Review of a minibinder against an FCP1 homology domain

This site asked a binder to accommodate charged, polar and hydrophobic groups on a surface built largely from loops. Aspartates, histidines and exposed backbone shared it with aliphatic and aromatic side chains, so covering the nonpolar patches risked taking water away from groups that need polar partners. The target was an FCP1 homology domain-containing protein from Oxalobacteraceae.

Target sequence: MRVILALDFDGVLHSIHGAAFEHLRRFESILRQFPEVDVVVSSSWRETYAWEDILSYFSKDLHPRFIGPTPVLSVDSQQYPAHVRYLEIRKFLADSGRDPHRWIALDDDVSLFPPMCGELVLCDAKKGLDAATARLLRKRLWQLQKIGT

Starting minibinder, 93 residues: DEIERLVERFLREAKRLFRRAVREDRPGDLFQIHRELKEKILELRERARGRDVKASYRLYRDRGSGSLVFKLRVYFVDDRGRERVKELRLRSN

The two are predicted to dock like this:
Amino acid sequence: MRVILALDFDGVLHSIHGAAFEHLRRFESILRQFPEVDVVVSSSWRETYAWEDILSYFSKDLHPRFIGPTPVLSVDSQQYPAHVRYLEIRKFLADSGRDPHRWIALDDDVSLFPPMCGELVLCDAKKGLDAATARLLRKRLWQLQKIGT
Amino acid sequence: DEIERLVERFLREAKRLFRRAVREDRPGDLFQIHRELKEKILELRERARGRDVKASYRLYRDRGSGSLVFKLRVYFVDDRGRERVKELRLRSN
Repeated sequence: MRVILALDFDGVLHSIHGAAFEHLRRFESILRQFPEVDVVVSSSWRETYAWEDILSYFSKDLHPRFIGPTPVLSVDSQQYPAHVRYLEIRKFLADSGRDPHRWIALDDDVSLFPPMCGELVLCDAKKGLDAATARLLRKRLWQLQKIGT
Repeated sequence: DEIERLVERFLREAKRLFRRAVREDRPGDLFQIHRELKEKILELRERARGRDVKASYRLYRDRGSGSLVFKLRVYFVDDRGRERVKELRLRSN
């Protein structure tokens, strides 16, 4: 069963103050190491740019691994869901018939997820996907692949 | 109310960011809006000293009008413990 990685951009693929996409090669290396991981884009960028423009940032050989953006939960009520990104990812999994237990979010904003969300690999936005966070991500992906075999 | 004042300042700063981006209309300005908004969200949470403050936004181009649309919501608990939501809705033009 393929694992879903929900990918944020700002504070992940680059630190807030770093060069644009400074961690892109590191992320792509991890994606190549785990060929049974599919990527869904959870970033706010997913509404700002056309899907083709988002794909163009990544190496062409990896494009088939990118299966689309998460849905946008548009709420016009007085009460906004406290962990909207988590809910958008969960809706993607449900809509696509994917296993609700075989996913990871790579994100820097803990407030968009429920407390103690075990699926979240949290980046420090000031560092992004640094070496330490990348090691944690690899460990979590190894664990998910073992369960799926 | 200290947390409400922080949130109001954040909303004013976000508004200025959007207005600047619309006025300048340059390649890459939308990239900078995303980064600057993220930075201001993190500053808001840091200044709130771990208080329950959450911000989320949408930035997209409306299909019908072609206008750039910005929607921002901030959820927080004020100094009296009340759950509050404030929002900013802006359009180019």

The binder's second helix lay across the target's H14–A20 loop, the S44–Y49 segment and the acidic D10, D108 and D109, while its first strand ran beside target E47 and T48. A structure prediction model supplied all the structures and binding outcomes here, and none was measured. Each design was made from, and compared with, the best so far, called the template.

Design 1. The first mutations were R35H+K54V+Y75W. Binder R35, in helix 2, had rested on target H14 and hydrogen-bonded to the backbone of I16 and G18. In the strands, K54 had grazed target A82 and S111, and Y75 had no steady partner. Predicted affinity fell. H35 hydrogen-bonded to target D10 and H14, V54 met S111, and W75 reached Y80. Losing the backbone bonds may have outweighed these gains, though no mutation was isolated.

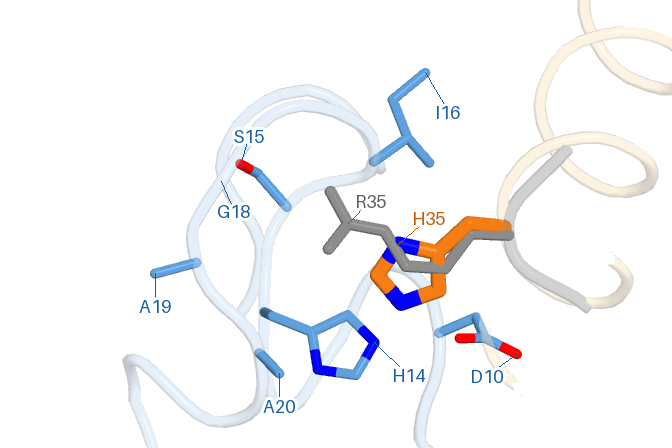
R35H beside target D10, H14, I16 and G18, with the old side chain gray, the new one orange and target residues blue. Throughout, dashed lines are the polar contacts of just the one model drawn; the text follows the consensus of the predictions, so the two can differ.

Design 2. R73Y replaced a strand 2 arginine that had hydrogen-bonded to the backbone of target S77. The score was essentially unchanged, and the starting design remained the template. The tyrosine lay against target S77 and Y80, apparently an even trade of a polar bond for ring packing.

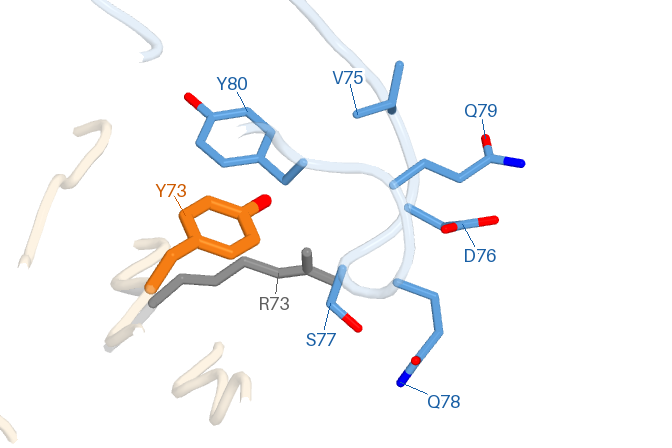
R73Y alongside the target loop from V75 to Y80.

Design 3. H34I+R58Q+V85L altered helix 2 and two strands. Binder H34 had hydrogen-bonded to target S44 and T48 while touching W45, R58 had formed a salt bridge with target E47 and touched V72, and V85 had no stable contact. Predicted affinity fell sharply. The binder could not be placed with confidence, leaving no new contacts to read. Isoleucine cannot make histidine's side-chain hydrogen bonds, which was one possible cause.

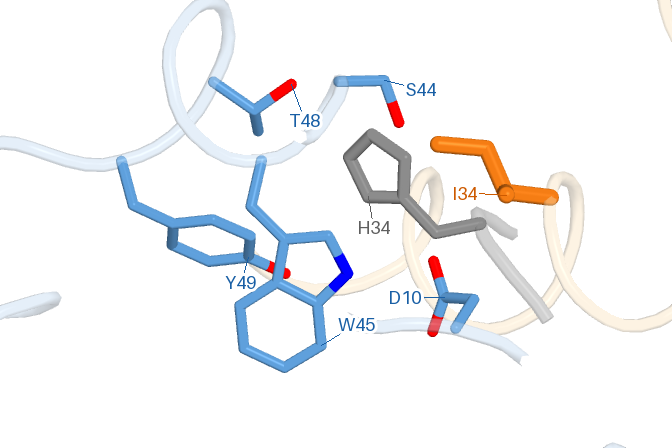
H34I with target S44, W45 and T48.

Design 4. L30M+F31R+E39H lay wholly in helix 2. L30 had touched target T48, F31 had covered target H14, A20 and W45, and E39 had leaned on target I16 and H17. The result was far inferior by the score. M30 and H39 kept their partners, but R31 left H14 and A20, and binder L59 lost its backbone-to-backbone bond with target T48. A long cation beside W45 may have disturbed the fit, although the other mutations could share the blame.

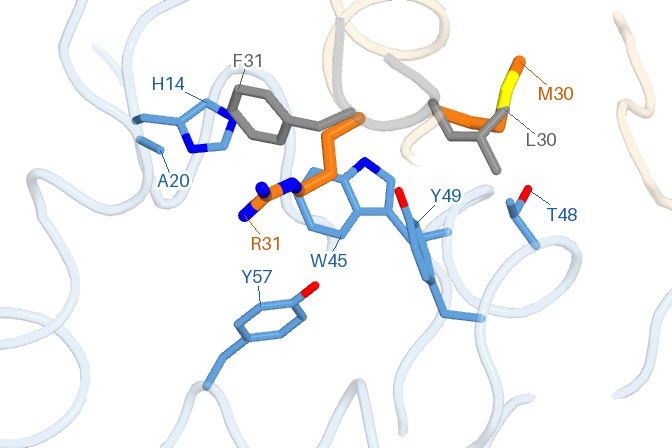
F31R and L30M near target H14, A20, W45, T48 and Y49.

Design 5. Y57R changed only the binder's strand 1 tyrosine, which had both rested against and hydrogen-bonded to target S44. A large fall in predicted affinity followed, and no reliable binding position emerged. Arginine can also donate hydrogen bonds, so the site probably depended on the ring's shape, its hydroxyl placement or its neutrality.

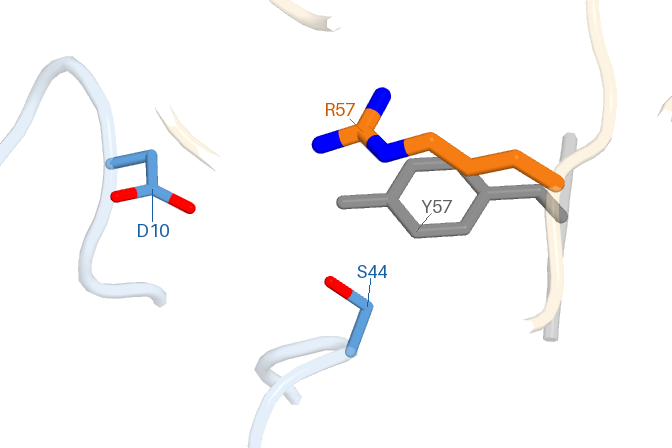
Binder Y57R next to target D10 and S44.

Design 6. In H34N+S56I+E83H, the histidine linking target S44 and T48 became a smaller amide. Binder S56 had only brushed target V84, and E83 had no lasting contact. This design scored far below the template, and its placement was uncertain. If position 34 was responsible, hydrogen-bonding ability was not enough without histidine's reach and ring.

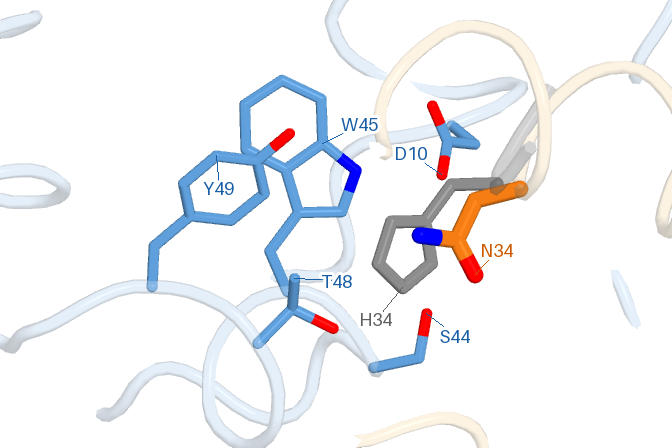
H34N among target S44, W45 and T48.

Design 7. H34F+S56P+R73A put a nonpolar ring in place of that same histidine, replaced the serine near target V84, and removed the arginine bonded to target S77. Predicted affinity dropped steeply, with no trustworthy complex to inspect. Phenylalanine lacks the ring nitrogens, and proline tends to disrupt a strand, so either could have caused the loss.

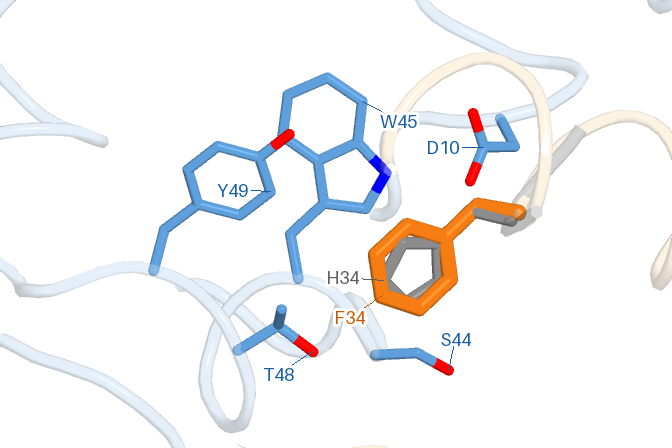
H34F with target S44, W45, T48 and Y49.

Design 8. F31L+R35K+K38Y ran along one face of helix 2. F31 had covered target H14, A20 and W45, R35 had held the target's loop backbone, and K38 had touched target D10 and I16 while pairing with D108. By the score, the design was much inferior. Its docking was unresolved. Removing a positive charge from between the aspartates was a plausible cause, but was not tested alone.

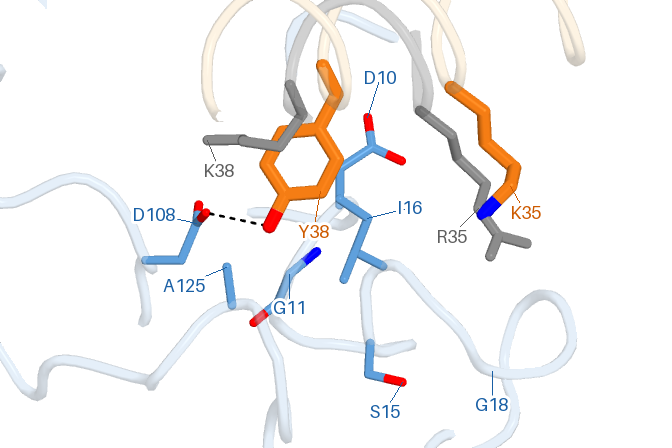
K38Y and R35K near target D10, I16, G18 and D108.

Design 9. R35E reversed the charge of the binder residue that had touched target H14 and bonded to the backbone of I16 and G18. Predicted affinity fell a long way, and the model found no convincing arrangement. A carboxylate here was probably repelled by nearby target D10 and poorly matched to the loop's carbonyl oxygens.

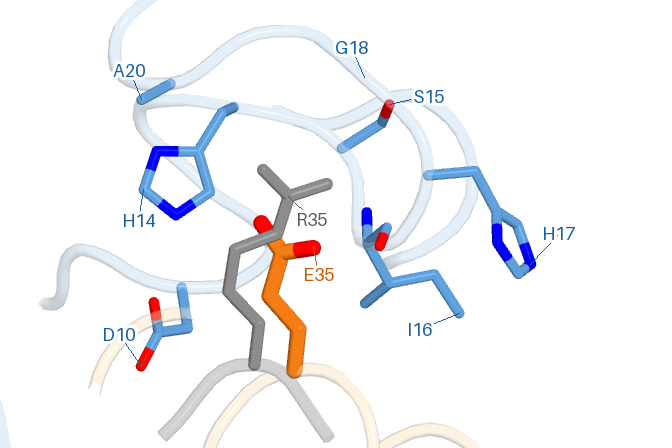
R35E beside target D10 and the H14–G18 loop.

Design 10. E39A+R73Y+Y75W removed the glutamate lying on target I16 and H17, the arginine bonded to target S77, and a tyrosine without a steady partner. Predicted affinity rose, and this became the template. A39 only skimmed target I16, while Y73 met Y80 and W75 met A82. Since R73Y alone had been neutral, the gain may have come from shedding a negative charge near an acidic site, from the larger ring at 75, or from the combination.

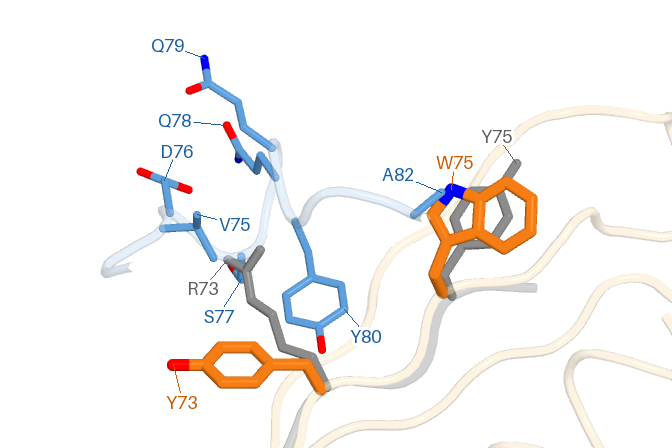
R73Y and Y75W near target S77, Y80 and A82.

Design 11. L42V shortened a helix 2 side chain that touched target I16 in the new template. The design was superior by the score and was carried forward. V42 kept that contact and binder A39 settled against I16 too, although binder K38 lost a salt bridge to target D8 and binder K54 left A82. The smaller side chain may have let the helix sit more snugly around I16.

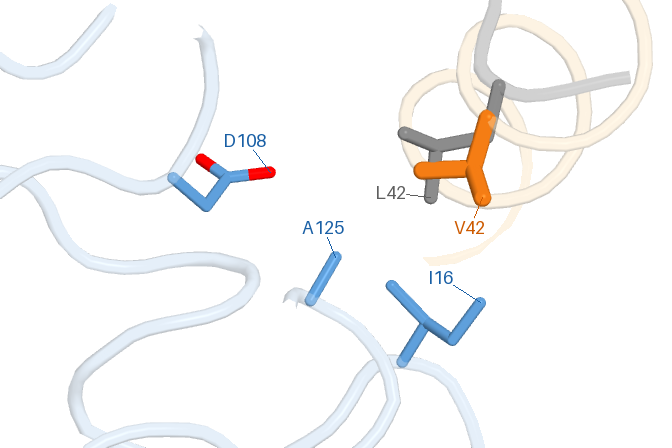
L42V with target I16, D108 and A125.

Design 12. H34R+R35K+Y60N replaced the histidine on target S44, W45 and T48, the arginine bonded to the backbone of target S15, I16 and G18, and a strand 1 tyrosine resting on target E47. Predicted affinity fell heavily. R34 still bonded to S44 and T48, K35 kept the backbone bond only to G18, and N60 stayed on E47. However, binder L30, F31 and Y57 lost interactions with target T48, Y49 and S44, respectively. The longer residue at 34 may have preserved its own bonds while displacing its neighbours.

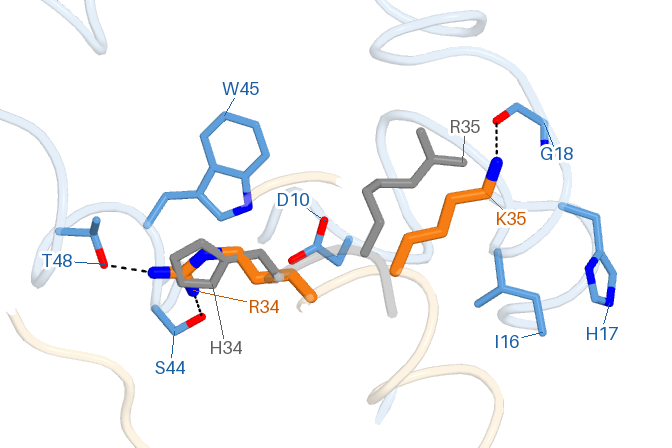
R35K and H34R near target I16, G18, S44, W45 and T48.

Design 13. V85I enlarged a strand 3 residue that by then touched target S77. Predicted affinity held about level, and the mutation was not kept. I85 also reached target Y80, and binder Y73 picked up target V75, but this extra loop contact seemed to add little.

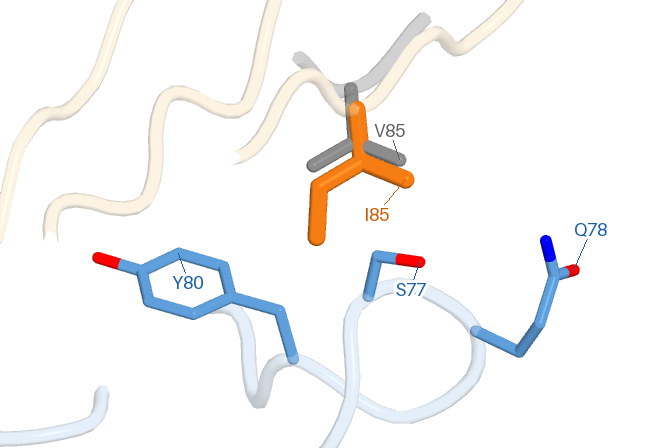
V85I beside target S77, Q78 and Y80.

Design 14. R58L+L59V+E83R changed three strand residues. R58 had paired with target E47 and touched V72, L59 had bonded through its backbone to target T48, and E83 had lain against target Y80. The design proved far inferior by the score. L58 touched E47 without a salt bridge, V59 kept its bond, and R83 had no consistent partner. Binder A39 and V85 also lost their packing. The cost could have come from the missing charge pair, altered strand packing or the loosened loop contacts.

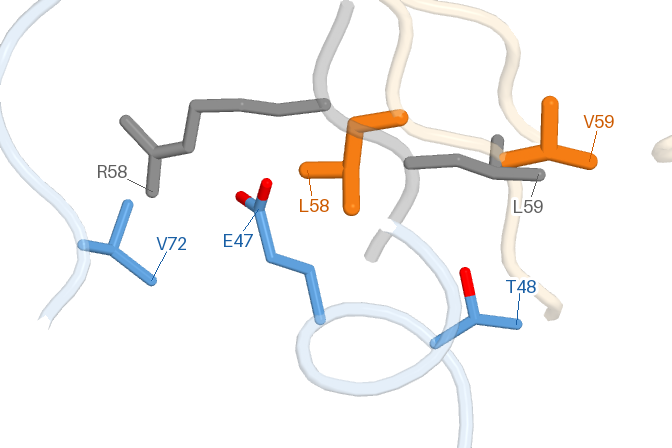
R58L and L59V with target E47, T48 and V72.

Design 15. F31A+R35M+W75I reduced three large side chains. F31 had touched target A20 and W45, R35 had held the target's S15–G18 backbone, and W75 had contacted target V75, Q79 and Y80. Predicted affinity rose, making this the template. A31 retained the W45 contact and the backbone bond to Y49, M35 covered H14 and A20, and I75 lay on Y80 and A82. Binder Y73 gained a bond to the backbone of target P81. Methionine may have filled space vacated by phenylalanine, making the arginine's bonds dispensable, but the individual contributions were not separated.

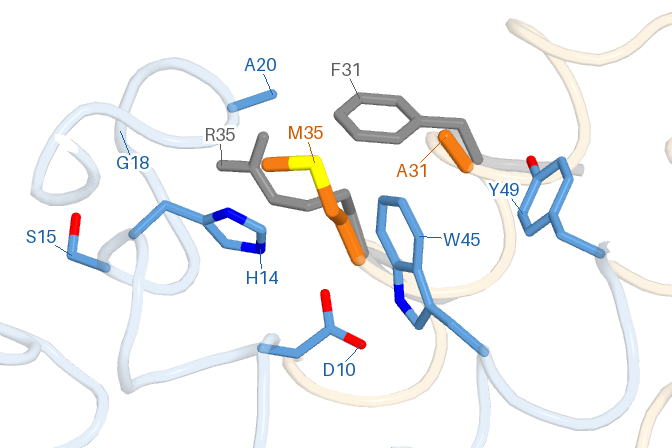
R35M and F31A near target H14, A20, W45 and Y49.

Design 16. M35Q+R45K+R58G replaced the methionine on target H14 and A20 and the arginines paired with target D109 and E47, respectively. The score hardly moved, so the template stood. Q35 bonded to the backbone of target S15, I16 and G18, K45 kept the D109 salt bridge and bonded to S111, and G58 scarcely reached E47. The E47 salt bridge therefore appeared expendable here, though gains elsewhere might have masked its loss.

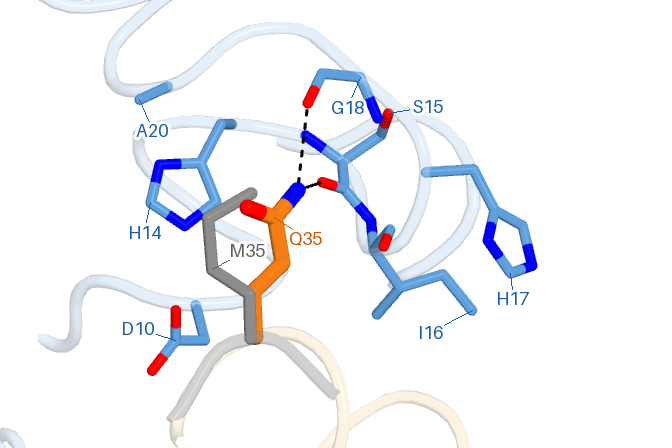
M35Q beside target H14, S15, I16, G18 and A20.

Design 17. A31D+I41L+R45H involved the alanine on target W45, an isoleucine just within reach of target D109, and the arginine paired with that aspartate. Predicted affinity was about the same, and the template was retained. D31 kept the W45 contact and hydrogen-bonded to the target's Y49 and Y57, while L41 and H45 made only glancing contacts. The new bonds may have offset the lost salt bridge.

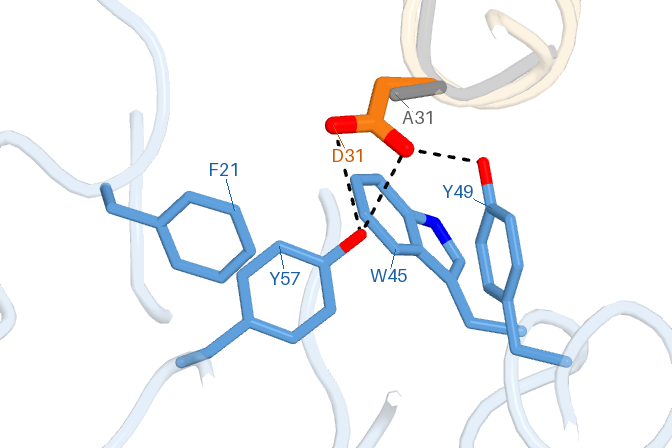
A31D among target F21, W45, Y49 and Y57.

Design 18. A39I+R45I+V53Y replaced the alanine against target I16, the arginine paired with target D109, and a strand 1 valine that had grazed target S111. Predicted affinity fell greatly, and no dependable pose remained. Crowding at I16 was a possible reason, since the D109 salt bridge had been lost in design 17 without a net penalty, but there were no contacts to confirm it.

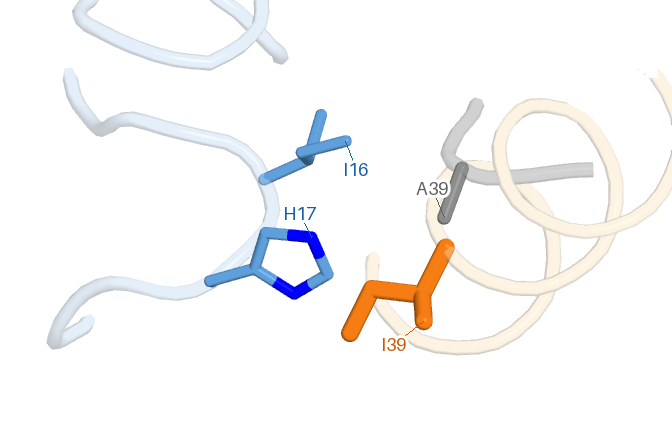
A39I next to target I16 and H17.

Design 15 was the best overall, far superior to the start by the score and with a confidently predicted interface. It carried F31A+R35M+E39A+L42V+R73Y+Y75I, accumulated through designs 10, 11 and 15.

Final sequence: DEIERLVERFLREAKRLFRRAVREDRPGDLAQIHMELKAKIVELRERARGRDVKASYRLYRDRGSGSLVFKLYVIFVDDRGRERVKELRLRSN

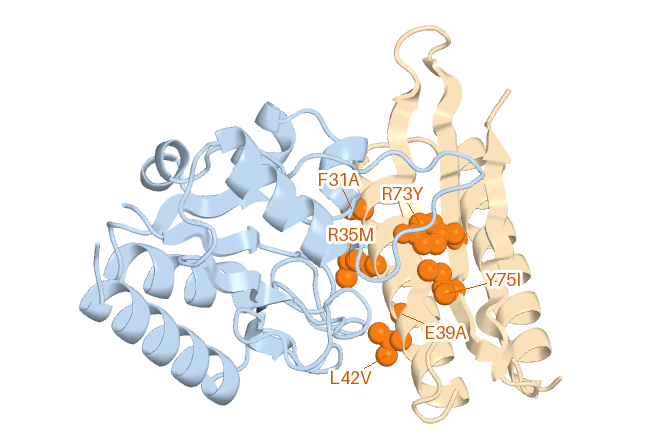
The whole final complex, with the target pale blue, the binder pale orange and side chains that differ from the start as orange spheres.

The predictions favored a precise polar core, with binder H34 bonded to target S44 and T48, binder Y57 on S44, and the backbone of binder L59 paired with T48. Every design that replaced H34 fared much worse, always alongside other mutations, whereas Y57R was damaging alone. Toward the acidic patch, the best design kept K38 against target D108 and R45 against D109. The salt bridges from binder R45 and R58 could each be lost in some combinations without a net cost.

Around that core, the predictions favored compact, uncharged side chains on the binder: alanine at 39 and valine at 42 around target I16, and alanine at 31 together with methionine at 35 over target W45, H14 and A20. Only L42V was shown to help by itself. Aspartate at 31 and glutamine at 35 were tolerated in combinations, and binder Y73 and I75 suited the loop around target Y80. The clearest things to avoid were glutamate at 35 and arginine at 57. On weaker evidence, the predictions also discouraged replacing H34 or K38, placing arginine at 31, or adding bulk at 39.